Target, DNA-binding protein HU from Teredinibacter turnerae: MRKTDLVKQLCTLGELNRVQADDVVEAIVEQVTNALARGERVQLPGLGSFSVRHRNAHTGINPQTGEALRIAAKNQIFFKAGKRLRDPFQHKE

Starting design, an 82-residue minibinder: SPEEMKWLNRAVEVASDMMQALQEFAIAKQAGNFKEAEKYKKETREYLEAFKEAYDKMGGKASEYVQVFHNLMVYVVEEILQ

Co-folded model of the target and the binder:
Amino acid sequence: MRKTDLVKQLCTLGELNRVQADDVVEAIVEQVTNALARGERVQLPGLGSFSVRHRNAHTGINPQTGEALRIAAKNQIFFKAGKRLRDPFQHKE
Amino acid sequence: SPEEMKWLNRAVEVASDMMQALQEFAIAKQAGNFKEAEKYKKETREYLEAFKEAYDKMGGKASEYVQVFHNLMVYVVEEILQ
Repeated sequence: MRKTDLVKQLCTLGELNRVQADDVVEAIVEQVTNALARGERVQLPGLGSFSVRHRNAHTGINPQTGEALRIAAKNQIFFKAGKRLRDPFQHKE
Repeated sequence: SPEEMKWLNRAVEVASDMMQALQEFAIAKQAGNFKEAEKYKKETREYLEAFKEAYDKMGGKASEYVQVFHNLMVYVVEEILQ
């Protein structure tokens, strides 16, 4: 997908001019880059958020074999979809 | 529609895994582990393709918000992998 298509969509949905939409796109790229490095939340207005949670090392169960599985400690990223994204019959603004 | 929601749920799941792989790429690259970085770059691309496939399966019936979500995620991931 091209940046220009994304910018046009943001103008329509966010009531932004092209300069504002372009700035939002670049700001989101920067926010995601920084959040990935720091474990911080990324807010995508109207769409949802990415959050980082530290998961301690623990023993899980392989659902296919039923055997114990060692799961290493690591940061995990979760996307929480916003209501507007999940509602196919959305109210218009 | 239930079918659109099915593929949206798949896209959301893939987006989480995709961003996880992208994070591992960024960490490896910053640490100078270029072999590891290349591995995660490849994983991220595989998740990106799965993400695009889930969107294609919606058959052009995706809402404007879903379309923006798709285009934004593709753009962001491709920019970071460069």

The site is largely hydrophobic, with Leu6, Leu13, Val29, Leu36 and Leu85 coming from the target's helices and Leu44, Leu47, Phe50, Ile77 and Phe79 from its strands. The binder meets it with helices 1 and 3. All complexes described here are models, and all binding outcomes are predicted from them, not measured.

## Variant 1: p.Tyr75Asn

Binder Tyr75, in helix 3, lies against target Lys3, Leu6, Val25 and Val29. With asparagine there, the design is a poorer predicted binder than the start. No reliable pose emerges, but a small amide probably cannot cover the surface that the ring does.

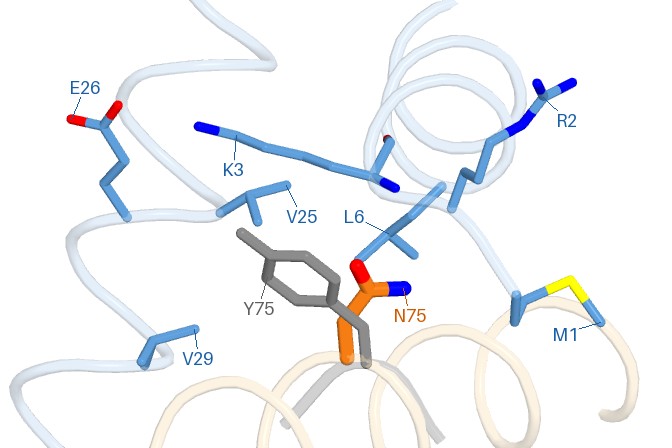
Binder p.Tyr75Asn, with the old side chain gray, the new one orange, and target residues including Lys3, Leu6, Val25 and Val29 blue. The close-ups each come from a single predicted structure, whose polar contacts are dashed; the text goes by what most predictions agree on, which may be fewer bonds.

## Variant 2: p.Glu64Pro

In binder helix 3, Glu64 rests on target Leu13. Proline leaves predicted binding about the same. It only grazes that leucine, which suggests the original contact contributes little.

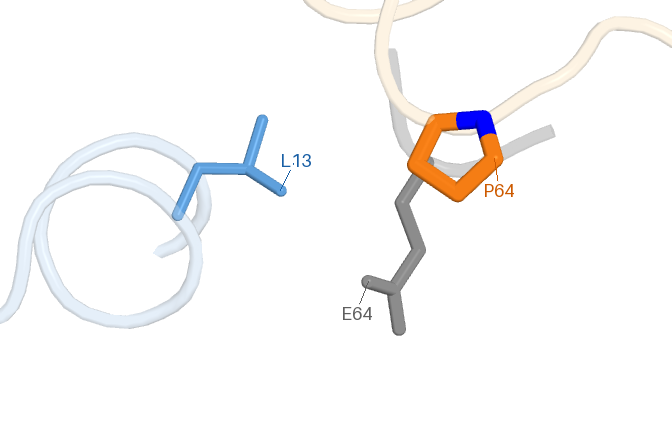
Binder p.Glu64Pro beside target Leu13.

## Variant 3: p.Leu72His

Leu72 of binder helix 3 sits among target Leu6, Ile28 and Leu44. The histidine variant is a poorer predicted binder. Its placement is uncertain, though burying a polar ring among aliphatic side chains is likely to be costly.

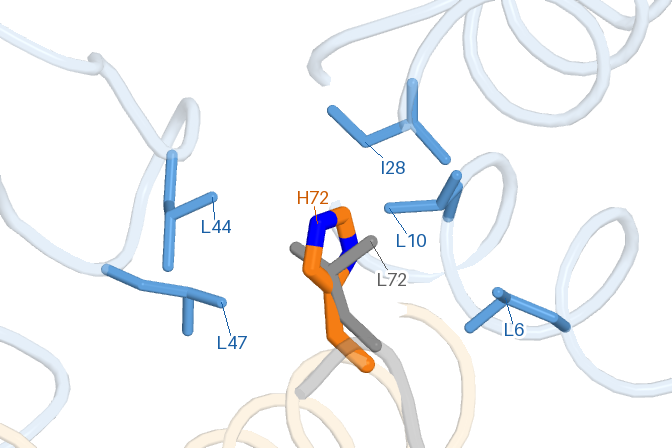
Binder p.Leu72His with target Leu6, Leu10, Ile28, Leu44 and Leu47.

## Variant 4: p.Ala11His

Binder Ala11, in helix 1, has no consistent contact with the target. Histidine makes neither a better nor a poorer predicted binder. Without a dependable pose, its own contacts cannot be judged.

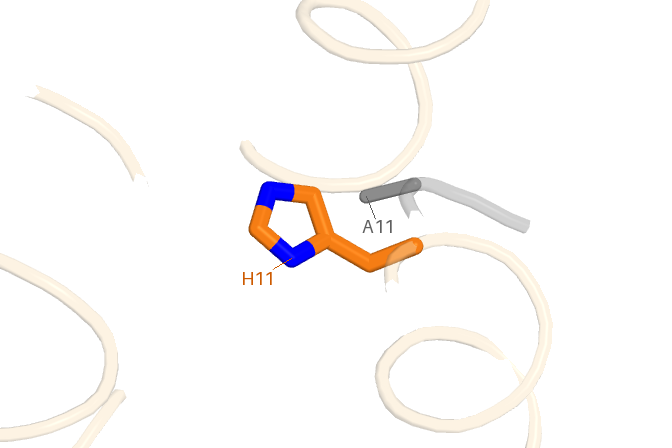
Binder p.Ala11His, with no target residue near enough to show.

## Variant 5: p.Asn71Asp

From binder helix 3, Asn71 touches target Leu6 and hydrogen-bonds to target Gln9. The variant is a comparable predicted binder. Aspartate gives up the leucine contact but lies against the glutamine and keeps a hydrogen bond to it, which may be enough here.

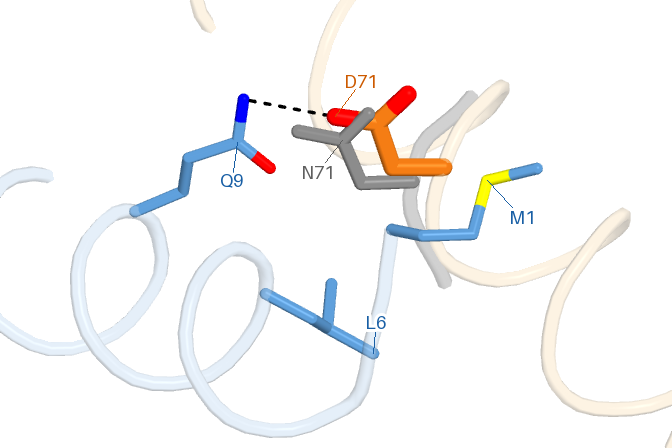
Binder p.Asn71Asp near target Met1, Leu6 and Gln9.

## Variant 6: p.Asp17Glu

Asp17, in binder helix 1, has no regular partner on the target. Lengthening it to glutamate has no clear effect on predicted binding. The new residue also finds no partner, and binder Gln20 loses its hydrogen bond to the backbone of target Asn75, apparently at little cost.

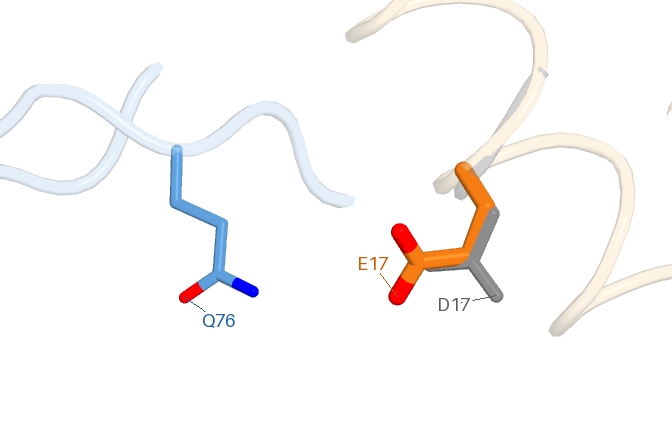
Binder p.Asp17Glu near target Gln76.

## Variant 7: p.Gln67Val/p.Glu79His

Both mutations fall in binder helix 3, where Gln67 hydrogen-bonds to target Gln9 and Glu79 just brushes target Val29. The pair gives a predicted binder on a par with the start, which remains the incumbent. The pose is too uncertain for contacts to explain this.

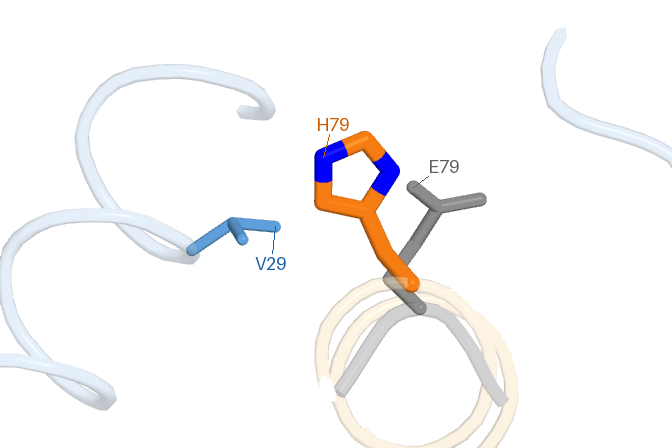
Binder p.Glu79His beside target Val29.

## Variant 8: p.Ala26Ile

Binder Ala26, in helix 1, makes no consistent target contact. The isoleucine variant is a far better predicted binder and becomes the incumbent. Its larger side chain reaches target Thr33, Leu36 and Ala37, probably burying helical surface that a methyl group leaves open.

Contacts also shift elsewhere. Binder Glu4 now meets target Phe89, binder Phe69 meets target Leu44, and binder Val76 meets target Ile28. Binder Leu8 and Glu64 leave target Leu85 and Leu13, respectively, and binder Gln20 loses its hydrogen bond to the backbone of target Ile77.

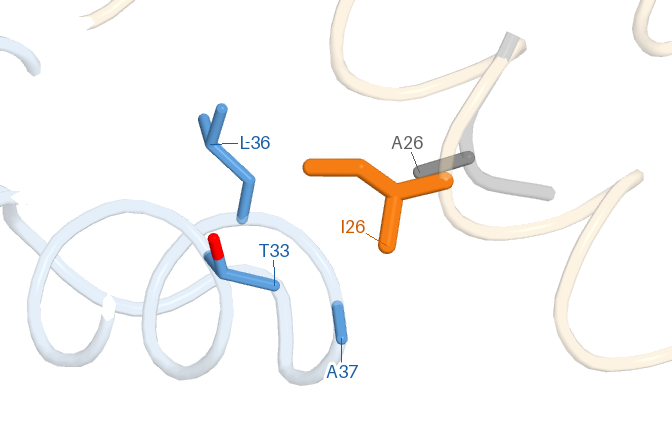
Binder p.Ala26Ile with target Thr33, Leu36 and Ala37.

## Variant 9: p.Val12Phe

Val12, in binder helix 1, leans on target Phe79. Phenylalanine yields a better predicted binder and is carried forward. The ring keeps that contact and extends to target Ala81 and Leu85, while binder Gln20 regains its bond to the backbone of target Ile77. Wider coverage may help, but these contacts do not establish the cause.

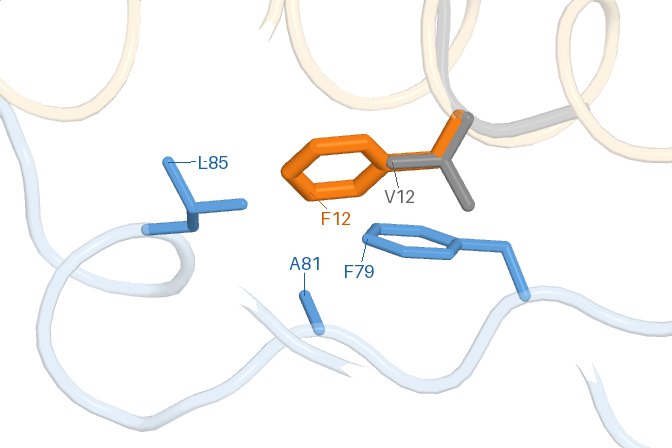
Binder p.Val12Phe facing target Phe79, Ala81 and Leu85.

## Variant 10: p.Phe12Gly

This mutation removes the binder ring that spans target Phe79, Ala81 and Leu85. The result is about as good a predicted binder as the incumbent, which keeps Phe12.

Glycine scarcely reaches target Phe79, but binder Leu8 takes up target Ala81 and Leu85, and binder Met5 meets target Arg86. These neighbours may compensate, although binder Gln20, Val66 and Val76 lose contacts. Since glycine matches phenylalanine and valine does not, size alone cannot explain this position.

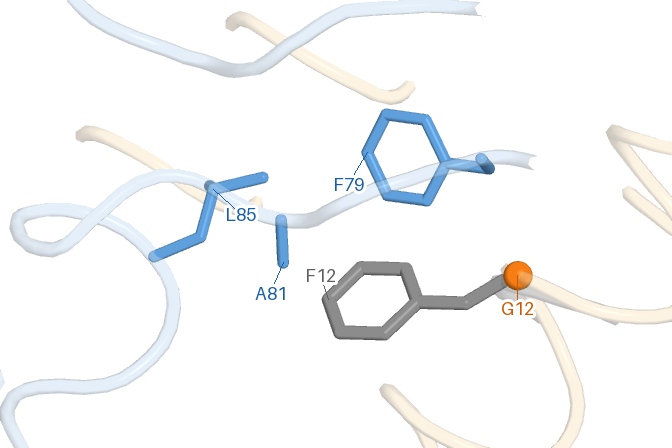
Binder p.Phe12Gly facing target Phe79, Ala81 and Leu85.

## Variant 11: p.Gln23Ala

Gln23 of binder helix 1 touches target Leu36 and Ile77 and hydrogen-bonds to that leucine's backbone. Predicted binding holds steady with alanine. Only the packing against the leucine survives, so the hydrogen bond seems dispensable.

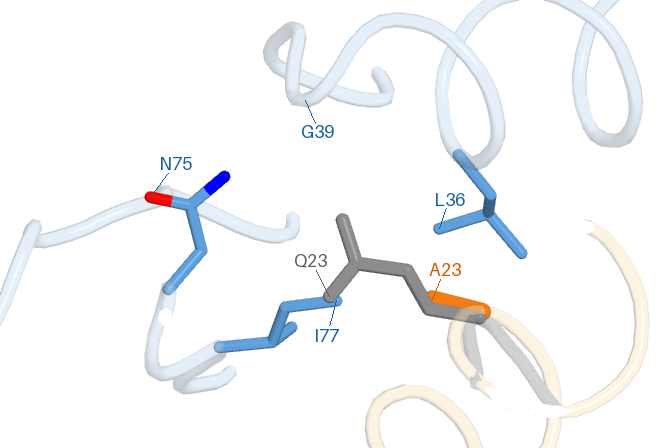
Binder p.Gln23Ala with target Leu36, Gly39, Asn75 and Ile77.

## Variant 12: p.Ser16Thr/p.Ile80Glu

Binder Ser16, in helix 1, hydrogen-bonds to the backbone of target Phe79, and binder Ile80, in helix 3, covers target Val32 and Thr33. Together the mutations make a poorer predicted binder.

Threonine touches target Ile77 but lacks the serine's bond. Glutamate keeps the isoleucine's partners and adds hydrogen bonds to target Thr33, while binder Gln20, Ile26 and Val76 lose contacts. Either the missing backbone bond or a charge beside hydrophobic surface could be responsible.

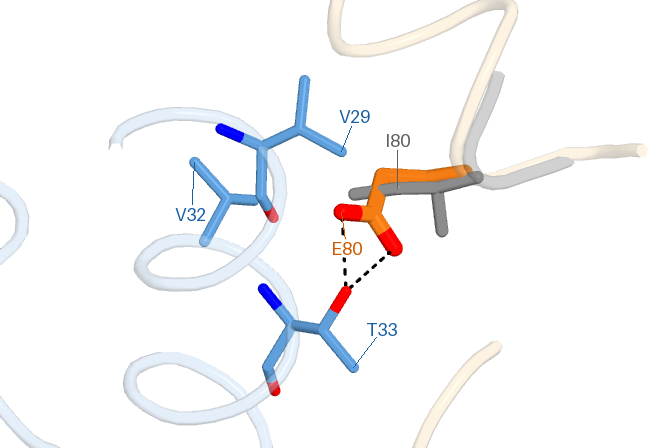
Binder p.Ile80Glu near target Val29, Val32 and Thr33.

## Variant 13: p.Glu4Leu

Near the beginning of binder helix 1, Glu4 lies against target Phe89. Leucine here gives a better predicted binder, the new incumbent. The partner is unchanged, so the gain probably reflects a nonpolar side chain suiting the aromatic ring better than a charged one.

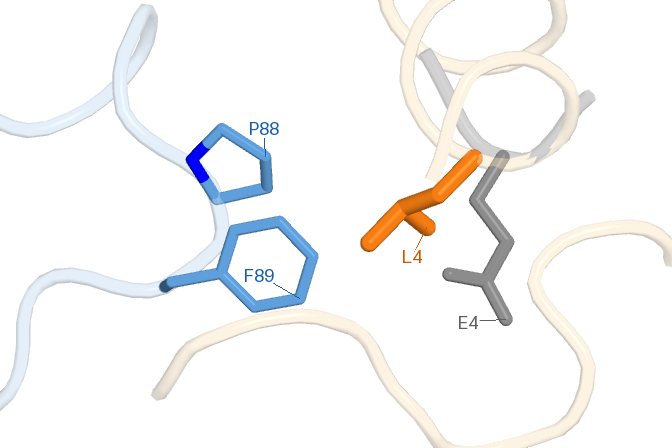
Binder p.Glu4Leu beside target Pro88 and Phe89.

## Variant 14: p.Lys61Leu

Lys61 occupies a binder loop and has no lasting target contact. The variant and the incumbent are similar predicted binders. Leucine does not engage the target either, so its hydrophobicity presumably goes unused.

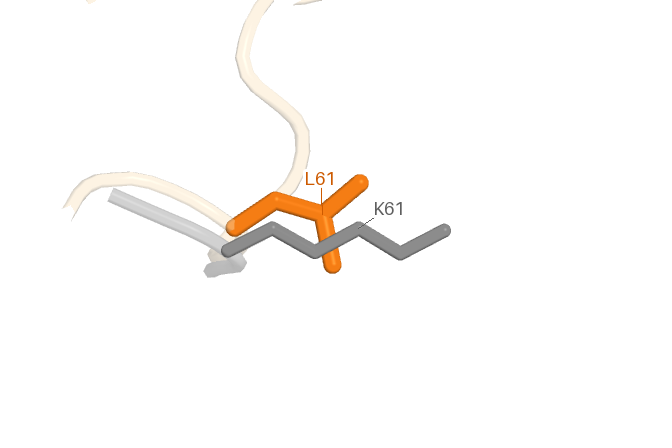
Binder p.Lys61Leu, with no target residue near enough to show.

## Variant 15: p.Ala15Met/p.Phe69Val

Binder Ala15, in helix 1, abuts target Phe50, while binder Phe69, in helix 3, nestles among target Leu44, Leu47, Phe79 and Leu85. This variant is a far poorer predicted binder.

Methionine touches target Phe50 and Phe79, and valine retains only target Leu47 and Leu85. Binder Gln20 loses its bond to the backbone of target Ile77, and binder Val76 parts from target Ile28. Removing the ring may hollow out the interface, and methionine may crowd it, but neither mutation is tested alone.

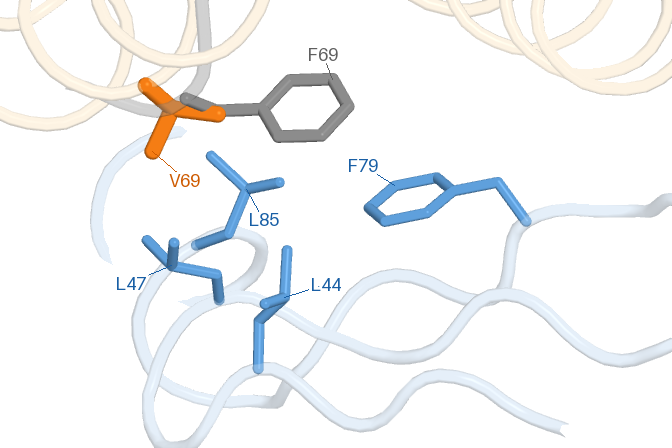
Binder p.Phe69Val among target Leu44, Leu47, Phe79 and Leu85.

## Variant 16: p.Gln20Glu/p.Val68Leu

In binder helix 1, Gln20 hydrogen-bonds to the target backbone at Asn75 and Ile77. In helix 3, binder Val68 touches target Gln9 and Leu13. The combination is a better predicted binder, and both mutations join the incumbent.

Glutamate keeps the bond to target Ile77 and lies along it and target Gln76. Leucine adds target Leu10 and Leu47 to the valine's partners. Fuller hydrophobic packing is a plausible reason, though the gain cannot be assigned to either mutation.

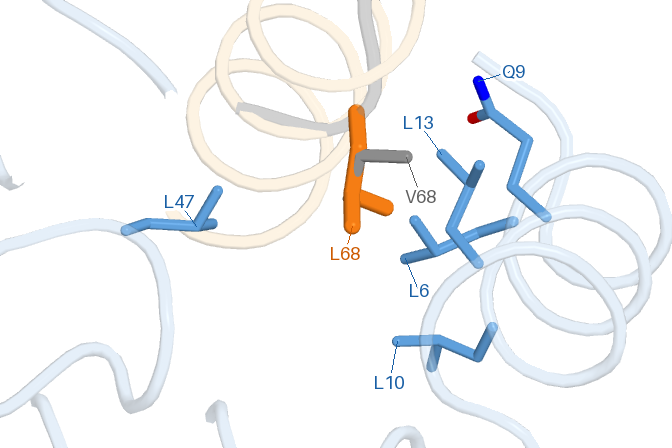
Binder p.Val68Leu with target Leu6, Gln9, Leu10, Leu13 and Leu47.

## Variant 17: p.Ile80Met

Binder Ile80 rests on target Val32 and Thr33. Methionine makes an essentially equivalent predicted binder. It covers the same residues, suggesting that either nonpolar shape serves.

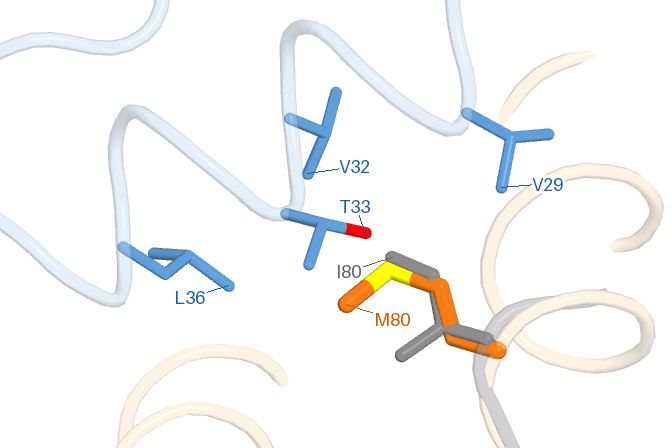
Binder p.Ile80Met near target Val29, Val32, Thr33 and Leu36.

## Variant 18: p.Phe12Trp

Binder Phe12 contacts target Phe79, Ala81 and Leu85. With tryptophan, predicted binding is much the same. The larger ring has the same partners, so its extra area apparently adds little.

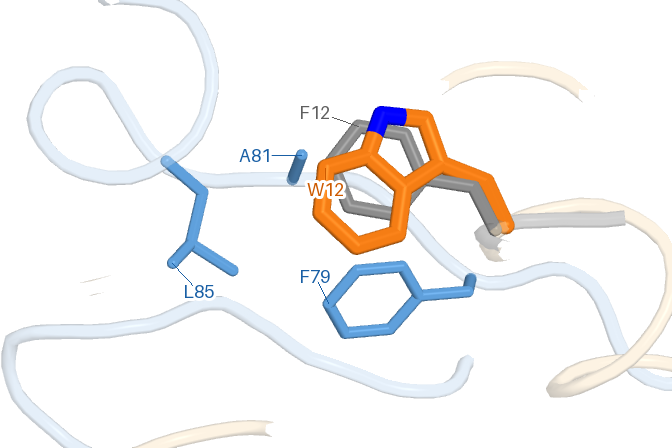
Binder p.Phe12Trp facing target Phe79, Ala81 and Leu85.

## The resulting design

The best design overall carries p.Glu4Leu/p.Val12Phe/p.Gln20Glu/p.Ala26Ile/p.Val68Leu. It is a far better predicted binder than the start, and its interface is modelled with confidence. In this final model, binder Leu4 sits against target Pro88, and binder Ser1 meets target Phe89.

Final sequence: SPELMKWLNRAFEVASDMMEALQEFIIAKQAGNFKEAEKYKKETREYLEAFKEAYDKMGGKASEYVQLFHNLMVYVVEEILQ

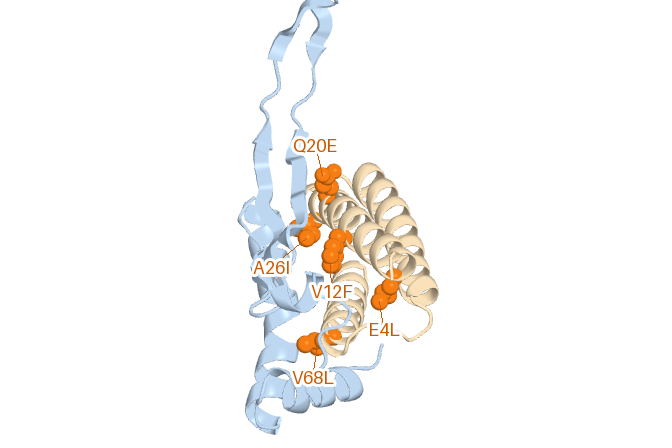
The whole final complex, with the target pale blue, the binder pale orange, and side chains that differ from the start as orange spheres.

## What the target wants

The predictions favor hydrophobic side chains that reach the target's nonpolar surface. Binder helix 3 carries much of the interface through Phe69, Leu72 and Tyr75, with Leu68 favored in combination with Glu20 on helix 1. Binder Ile26, against target Thr33, Leu36 and Ala37, brings the largest gain, and leucine is preferred to glutamate at binder position 4. At binder position 12, phenylalanine beats valine, although glycine and tryptophan do about as well as phenylalanine.

The predictions disfavor histidine at binder position 72 and asparagine at 75. They also support keeping binder Ala15 with Phe69, and the backbone-bonding Ser16 with a nonpolar residue at 80, though that evidence comes from paired mutations. Neither new hydrogen bonds nor hydrophobic residues placed away from the target are enough to ensure a better predicted binder.